# Reading an antibody interface against an AraC-family regulator

The starting design was an antibody Fv, modelled with its VH and VL loops spread across a largely helical surface of an AraC-family transcriptional regulator from Conexibacter. Every structure here, and every gain, loss or tie in binding, is a computational estimate rather than a measurement.

Target sequence: MQRPDTVHTRTQLYARAIEIVEREHGTQIEIDAVAARLTTSRRQLQRAFTEIGRTTFRRHLTAVRMANAARLLTDPSLTVGAVARRVGYSQQAQFAKSFRAHFGSLPSEYRRERIVVAVR

Starting design: VH: QVQLVQSGAEVKKPGASVKLSCKASGFTITDYWISWVRQAPGQGLEWMGEIAISYGIINYAQKFQGRVTITADTSTSTAYMELSSLRSEDTAVYYCARAPVPTDDQPDPPLNLDFDSWGQGTLVTVSS VL: DIQMTQSPSSLSASVGDKVTITCHASQGLIYAVAWYQQKPGKAPKPLIYAASNLESGVPSRFSGGGSGADYTLTISSLQPEDFATYYCQQLLGTPLTFGQGTKVEIK

Co-folded model of the target and the binder:
Amino acid sequence: MQRPDTVHTRTQLYARAIEIVEREHGTQIEIDAVAARLTTSRRQLQRAFTEIGRTTFRRHLTAVRMANAARLLTDPSLTVGAVARRVGYSQQAQFAKSFRAHFGSLPSEYRRERIVVAVR
Amino acid sequence: QVQLVQSGAEVKKPGASVKLSCKASGFTITDYWISWVRQAPGQGLEWMGEIAISYGIINYAQKFQGRVTITADTSTSTAYMELSSLRSEDTAVYYCARAPVPTDDQPDPPLNLDFDSWGQGTLVTVSS
Amino acid sequence: DIQMTQSPSSLSASVGDKVTITCHASQGLIYAVAWYQQKPGKAPKPLIYAASNLESGVPSRFSGGGSGADYTLTISSLQPEDFATYYCQQLLGTPLTFGQGTKVEIK
């Protein structure tokens, strides 16, 4: 059984955590470090993601990384490898696998569909 | 076969309570969120709340806080929703629906987190 | 709470038409959007999860798109069985709000 003040507290905790993930997804962000910064435990932070976000910290981080990757792929000055590193992947093959799982196409295929061909 | 089978239609007077059931079969109820969604005649879908039994988590929409109680009985694989202090505007079809509770063990493909299975609905009529 | 605004609220179309329904959220959703089809007297049927992924058994004429706060459901060539009401839903966080619905009617 949940009390209303407990749900309110977890809502605030979740909101602050997703702000941190949005800003820092390109780094080696870890749930333990985020929990420490929010003066909470790993367990309480994971519970906030489950209860409020209906997801997990790791899944939310991956979703944020993929959303930002999709946005960055519209910039033709960035290689696919550069996009992968900017969103926190050290290996392009792992990035490509995750991207395909989330969007149904490889990053290069996704980019080709979205870049306006410049007239020269 | 994944099924959510709901209890039958109810007619209630204003001020009464109603308790609806949603029996799950074909899946392990404790692996899922069970949500309650209502639809007044000619109106859209309104999320009321949900339960995740394995986590001991119950969430209510603020509009229903204090009037709605969601429970579950794992021995019968049945979720319940009780709505008290009924008003005529509570006349609606009440649906239960499930969504998976995610884990960290497979983070890459996005989970299908939508309501992938719905009960048939229960009409509750509140007449003055 | 995250508000979901669907447009149009209704439309009339002919078999074979391309139909686009939009859903605007009060904040970005990170593709946490589902689409449902509902016919009179029936429970909603899931169509699209995670903004663009078809549910099993859903015809390929249905597609989902969008990003940020703005998402779309497209039916590329409307069929007689597609006359129904369509709902978007945000799944970023509780409360899990729906759009108000779009009724697609035969012209």
């Amino acid at each position: 059984m949940q009390r209303p003040d407990t749900v309110h507290t977890r809502t605030q905790l979740y909101a602050r955590a997703i702000e941190i993930v949005e800003r820092e997804h390109g780094t080696q962000i870890e749930i333990d470090a985020v929990a420490a910064r929010l003066t909470t435990s790993r367990r309480q932070l994971q519970r906030a993601f489950t209860e409020i976000g209906r997801t997990t910290f790791r899944r939310h981080l991956t979703a944020v990384r993929m959303a930002n990757a999709a946005r960055l792929l519209t910039d033709p000055s960035l290689t696919v490898g550069a996009v992968a590193r900017r969103v926190g992947y050290s290996q392009q093959a792992q990035f490509a696998k995750s991207f395909r799982a989330h969007f149904g196409s490889l990053p290069s295929e996704y980019r080709r569909e979205r870049i306006v061909v410049a007239v020269r | 076969q994944v099924q959510l089978v709901q209890s039958g239609a109810e007619v209630k007077k204003p001020g009464a309570s109603v308790k609806l059931s949603c029996k799950a079969s074909g899946f392990t109820i404790t692996d899922y969120w069970i949500s309650w969604v209502r639809q007044a005649p000619g109106q859209g879908l309104e999320w009321m709340g949900e339960i995740a039994i394995s986590y001991g988590i119950i969430n209510y929409a603020q509009k229903f806080q204090g009037r709605v109680t969601i429970t579950a009985d794992t021995s019968t694989s049945t979720a319940y929703m009780e709505l008290s202090s009924l008003r005529s505007e509570d006349t609606a079809v009440y649906y239960c629906a499930r969504a998976p509770v995610p884990t960290d063990d497979q983070p890459d493909p996005p989970l299908n987190l939508d309501f992938d299975s719905w009960g048939q609905g229960t009409l509750v009529t509140v007449s003055s | 709470d995250i508000q979901m605004t669907q447009s149009p609220s209704s439309l009339s179309a002919s078999v074979g038409d391309k139909v686009t329904i939009t859903c605007h959220a009060s904040q970005g959703l990170i593709y946490a959007v589902a689409w449902y089809q509902q016919k009179p007297g029936k429970a909603p049927k899931p169509l699209i999860y995670a903004a663009s992924n078809l549910e099993s058994g859903v015809p390929s004429r249905f597609s989902g798109g969008g990003s940020g706060a703005d998402y779309t459901l497209t039916i590329s060539s409307l069929q007689p069985e597609d006359f129904a009401t369509y709902y978007c839903q945000q799944l970023l966080g509780t409360p899990l709000t729906f759009g108000q619905g779009t009724k697609v009617e035969i012209k």

Numbering runs sequentially along each chain, without an antibody numbering scheme, and binder residues are marked VH or VL.

Target R54, in a loop, formed a salt bridge with VH E50 and lay against VH W33, VH P102, VL T94 and VL L96. CDR-H2 covered target T50 and E51, while CDR-H3 reached target T56 and R59. In CDR-L1, VL I30 and Y31 rested on a nonpolar patch made of target A63, V64, A67 and F103.

A script chose the mutations. Each candidate was built on, and compared with, the best design so far, called the reference.

## 1. VH D104->L

VH D104->L was predicted to preserve affinity. This CDR-H3 aspartate had hydrogen-bonded to target Q46 and T56. Leucine gave up those bonds but still leaned on T56, and VL I30 picked up a contact with target E22. Either the bonds were worth little in this setting or other contacts made up for them. The reference stayed as it was.

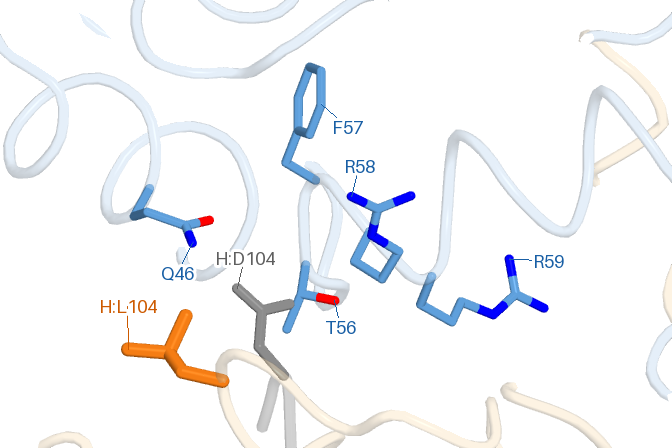
VH D104->L near target Q46, T56 and R58, with the old side chain gray, the new one orange and target residues blue. In every panel, a dashed line is a polar contact in that particular model; some don't hold up in repeat predictions, and the text doesn't count them.

## 2. VH P110->K

With VH P110->K set against the reference, the predicted advantage went to the reference. The CDR-H3 proline had made no lasting contact, whereas the lysine formed a backbone hydrogen bond to target R59. That added bond does not explain a loss. One possibility is that a positive charge was unwelcome so near an arginine. The mutation was dropped.

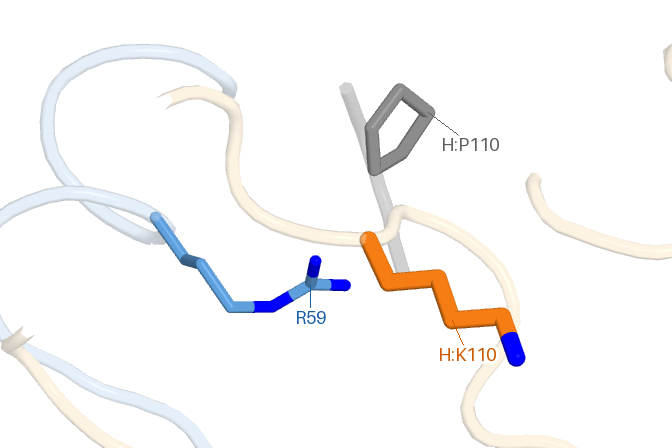
VH P110->K beside target R59, with the old binder superimposed on the new pose.

## 3. VL L96->K

The VL L96->K form was predicted to grip the target far less tightly. The CDR-L3 leucine had lain against target R54, and with lysine there the complex could no longer be modelled with confidence. No new contacts could be read, but replacing a nonpolar neighbour of R54 with a like charge probably disrupted the arginine's binding site. Leucine stayed.

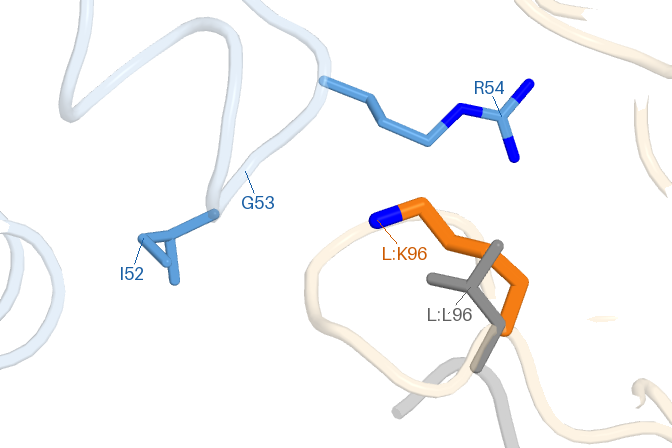
VL L96->K with target I52, G53 and R54.

## 4. VL N53->R

For VL N53->R, the model expected binding to rise. The asparagine, in CDR-L2, had only grazed target H102. The longer arginine reached the backbone of target A101 and H102 and formed hydrogen bonds there. These residues lie near the end of a helix, where free carbonyl oxygens tend to welcome a positively charged donor, which may explain the gain. This candidate became the reference.

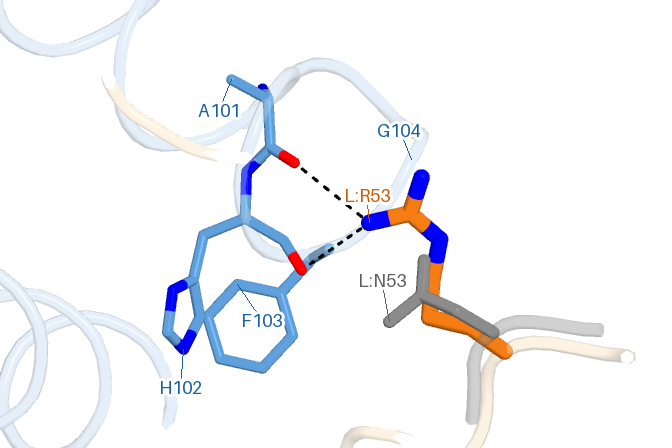
VL N53->R beside target A101, H102, F103 and G104.

## 5. VH P102->L and VH P110->G

The pair VH P102->L and VH P110->G was predicted to enhance affinity. VH P102 had touched target R54, T55 and R59, while leucine settled on R59 alone. VH P110, which in the current reference had a backbone hydrogen bond to R59, gave way to a glycine that merely brushed target A101 and H102.

The new contacts appeared elsewhere. VH Q106 made a backbone hydrogen bond to target R59, VH D108 formed a salt bridge with it, and VL R53 came to rest against target F103. Removing the prolines may have let CDR-H3 settle better around R59, though neither mutation can be credited alone. Both were carried forward.

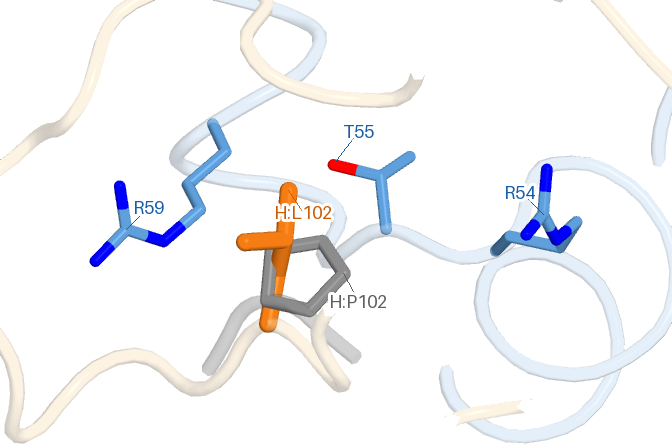
VH P102->L with target R54, T55 and R59.

## 6. VL I30->V

VL I30->V against the reference came out as a predicted tie. Isoleucine had covered target A63, V64 and A67. Valine, one carbon smaller, kept A63 and V64 but no longer reached A67, suggesting that this last contact added little. Isoleucine was retained.

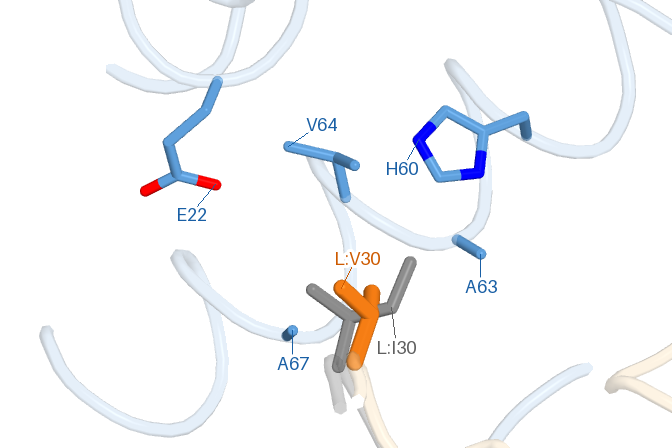
VL I30->V near target A63, V64 and A67.

## 7. VL G93->M

In the model, the VL G93->M form held the target about as tightly as the reference. The CDR-L3 glycine had been only loosely in touch with target Y14, I52 and G53, and methionine laid its side chain against Y14. There was apparently room for it, but the cost of ordering a flexible side chain may have offset the contact. It was not adopted.

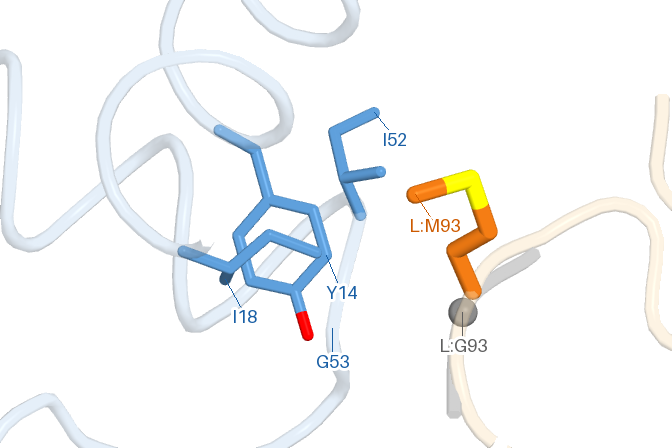
VL G93->M with target Y14, I52 and G53.

## 8. VH D104->Y and VL R53->Q

For VH D104->Y with VL R53->Q, binding was expected to fall sharply. In this reference, VH D104 hydrogen-bonded to target T56 and held target R58 through a salt bridge and a backbone hydrogen bond. Tyrosine lay against both residues without those polar links. At VL 53, the shorter, neutral glutamine lost the bond to the target A101 backbone and the contact with G104, and only skimmed F103.

The salt bridge from VH D108 to target R59 also went, as did the contact between VL I30 and target A67, although VH Q106 gained a hydrogen bond to R59. Losing polar anchors on both chains probably drove the decline, in unknown shares. Neither mutation was kept.

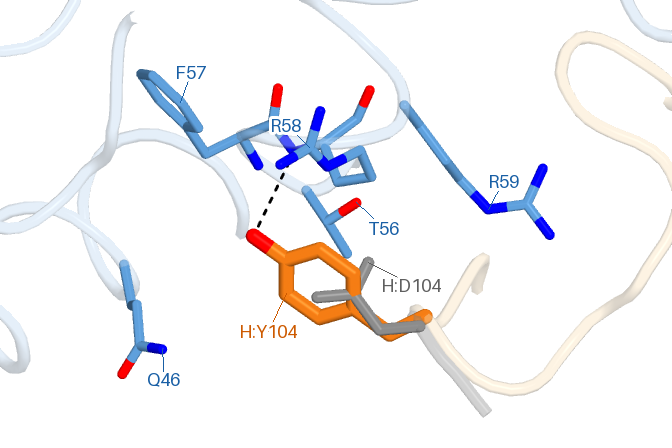
VH D104->Y near target T56, R58 and R59.

## 9. VH Y55->D

VH Y55->D was modelled as affinity-preserving. The CDR-H2 tyrosine had rested on target T50, whereas aspartate made only glancing contact with T50 and target R47. Meanwhile VH L102 gained a contact with target T55. The aromatic ring seemed dispensable, but the acid found no salt bridge with the nearby arginine, and the reference was unchanged.

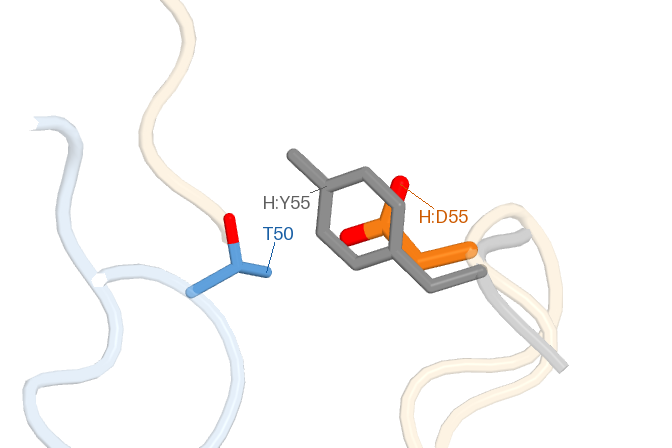
VH Y55->D beside target T50.

## 10. VL Y31->L

Between VL Y31->L and the reference, the predicted advantage went to the candidate. Tyrosine had touched target A67, A70 and F103, and leucine kept just A67 and F103. VL I30 also lost target A67, and VL R53 lost target G104. A thinner set of contacts does not account for a gain, though a compact aliphatic side chain may simply have fitted this nonpolar patch more comfortably. The candidate became the reference.

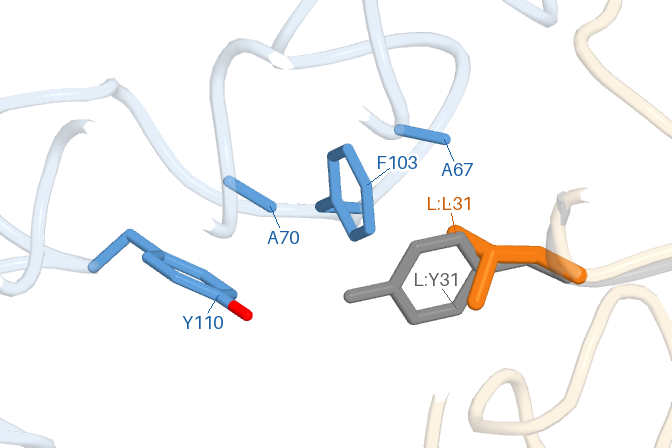
VL Y31->L with target A67, A70 and F103.

## 11. VH L102->A and VL R53->M

The form carrying VH L102->A and VL R53->M was predicted to hold the target less tightly. Alanine still touched target R59, with less surface to offer than leucine. Methionine is long like arginine, but its side chain cannot donate a hydrogen bond. The link to the target A101 backbone disappeared, and contact with F103 became faint. This fitted a role for the arginine's charged tip, although the alanine may have contributed too. Both mutations were dropped.

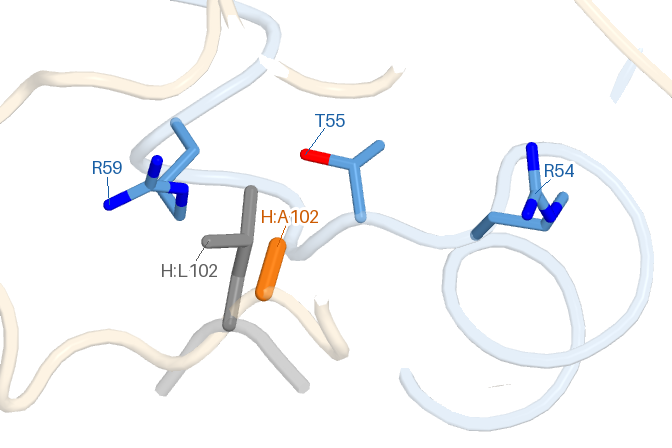
VH L102->A with target R54, T55 and R59.

## 12. VH L113->I

For VH L113->I, the model expected binding to hold. This CDR-H3 leucine had only just reached target R54, and isoleucine made no consistent contact with the target. A conservative swap at such a marginal position presumably had little to disturb. Leucine remained.

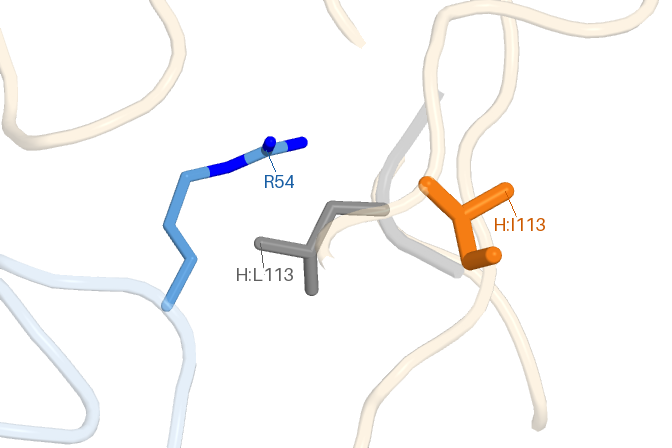
VH L113->I near target R54.

## 13. VH Q106->K and VL L92->F

The combination of VH Q106->K and VL L92->F was predicted to lower affinity greatly. The glutamine had sat lightly against target R58 and R59. Lysine made a backbone hydrogen bond to R59, but brought a positive charge toward those arginines.

In CDR-L3, phenylalanine reached target I18 and H60, while the backbone hydrogen bond from VL 92 to target Y14 vanished. So did the main-chain bond between VL T94 and target I52, and VH L102 gained a contact with target T55. Charge repulsion and a displaced CDR-L3 were both plausible causes. The reference stood.

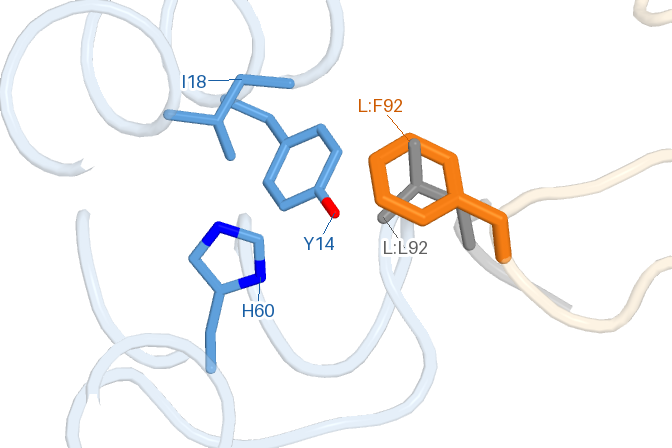
VL L92->F with target Y14, I18 and H60.

## 14. VL L31->Y and VL L92->F

When VL L31->Y and VL L92->F were compared with the reference, the prediction favored the reference. The restored tyrosine touched target A67 and F103, as leucine had. Phenylalanine again reached target I18 and H60, this time keeping the backbone bond to Y14.

The contacts alone did not explain the loss, but undoing the gain from candidate 10 could have. The phenylalanine was therefore not shown to be harmful itself, and the milder decline hinted that the lysine had played a part in candidate 13. Neither mutation was kept.

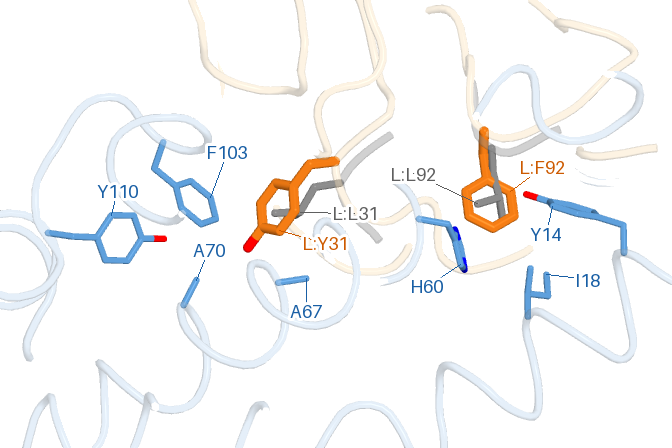
VL L92->F and VL L31->Y with target Y14, I18, H60, A67 and F103.

## 15. VH D104->M and VH G110->E

With VH D104->M and VH G110->E, the predicted grip was much weaker. Methionine stayed against target T56 and R58 but lost the hydrogen bond to T56. Glutamate found no stable partner where glycine had brushed target H102, and VL R53 lost its bond to the target A101 backbone.

Leucine had been tolerated at VH 104 in the starting design, so losing the aspartate need not have been the cause. Replacing the flexible glycine may have reshaped CDR-H3, but the two effects could not be separated. The candidate was set aside.

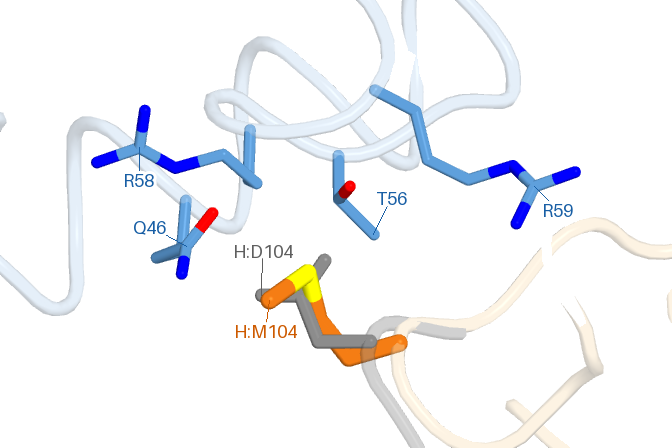
VH D104->M near target T56, R58 and R59.

## 16. VH Q106->D and VL L31->W

For VH Q106->D with VL L31->W, the model expected binding to drop steeply. The aspartate moved up against target R59 and formed a salt bridge. Tryptophan, however, touched target A67 without keeping F103, and VL R53 again lost its bond to the target A101 backbone. The bulky ring may have unsettled that corner of the interface, consistent with leucine outperforming tyrosine, though the aspartate was never tried alone. Both mutations were dropped.

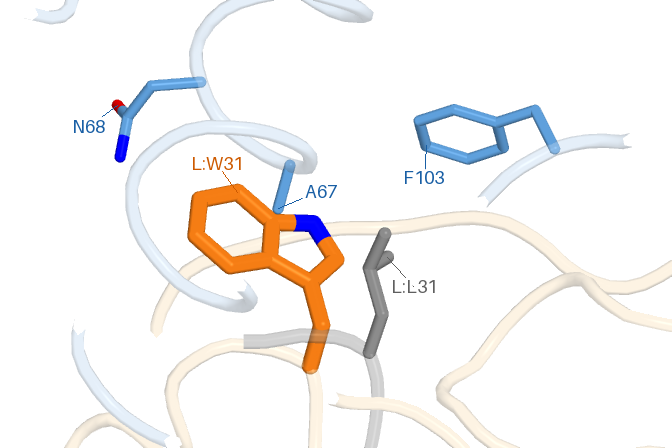
VL L31->W with target A67, N68 and F103.

## The final design

The best design overall was candidate 10, carrying VH P102->L, VH P110->G, VL Y31->L and VL N53->R. It was predicted to bind far better than the start, and its interface was modelled with confidence.

Final design: VH: QVQLVQSGAEVKKPGASVKLSCKASGFTITDYWISWVRQAPGQGLEWMGEIAISYGIINYAQKFQGRVTITADTSTSTAYMELSSLRSEDTAVYYCARAPVLTDDQPDPGLNLDFDSWGQGTLVTVSS VL: DIQMTQSPSSLSASVGDKVTITCHASQGLILAVAWYQQKPGKAPKPLIYAASRLESGVPSRFSGGGSGADYTLTISSLQPEDFATYYCQQLLGTPLTFGQGTKVEIK

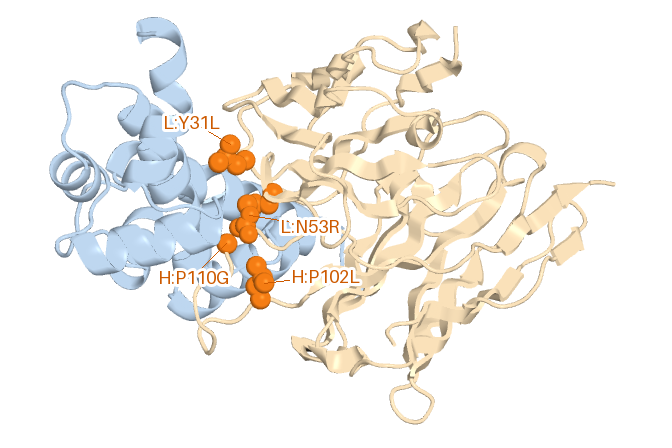
The whole final complex, with the target pale blue, the binder pale orange and the side chains that differ from the start as orange spheres.

## What this target wants from a binder

The predictions favored a setting for target R54 that combined an acid, VH E50, with the nonpolar surfaces of VH W33 and VL L96. Target R59 was held by CDR-H3 backbone hydrogen bonds and a salt bridge from VH D108, in a loop that did better with leucine at VH 102 and glycine at VH 110 together. VL L92 and T94 supplied backbone bonds to target Y14 and I52.

Over target A63, V64, A67 and F103, the model preferred modest aliphatic side chains: isoleucine or valine at VL 30 and leucine at VL 31. Beside them it favored arginine at VL 53, a long, charged donor able to reach the target A101 backbone. Every candidate seen to lose that bond was predicted to bind less well, although each carried two mutations.

The predictions argued against lysine near the target's arginines, most clearly at VL 96, and against large aromatic rings at VL 31. VH 55, VH 113, VL 93 and, in the starting design, VH 104 each tolerated a substitution without benefit. Extra contacts alone were a poor guide, since several candidates gained a hydrogen bond or salt bridge and still lost predicted affinity.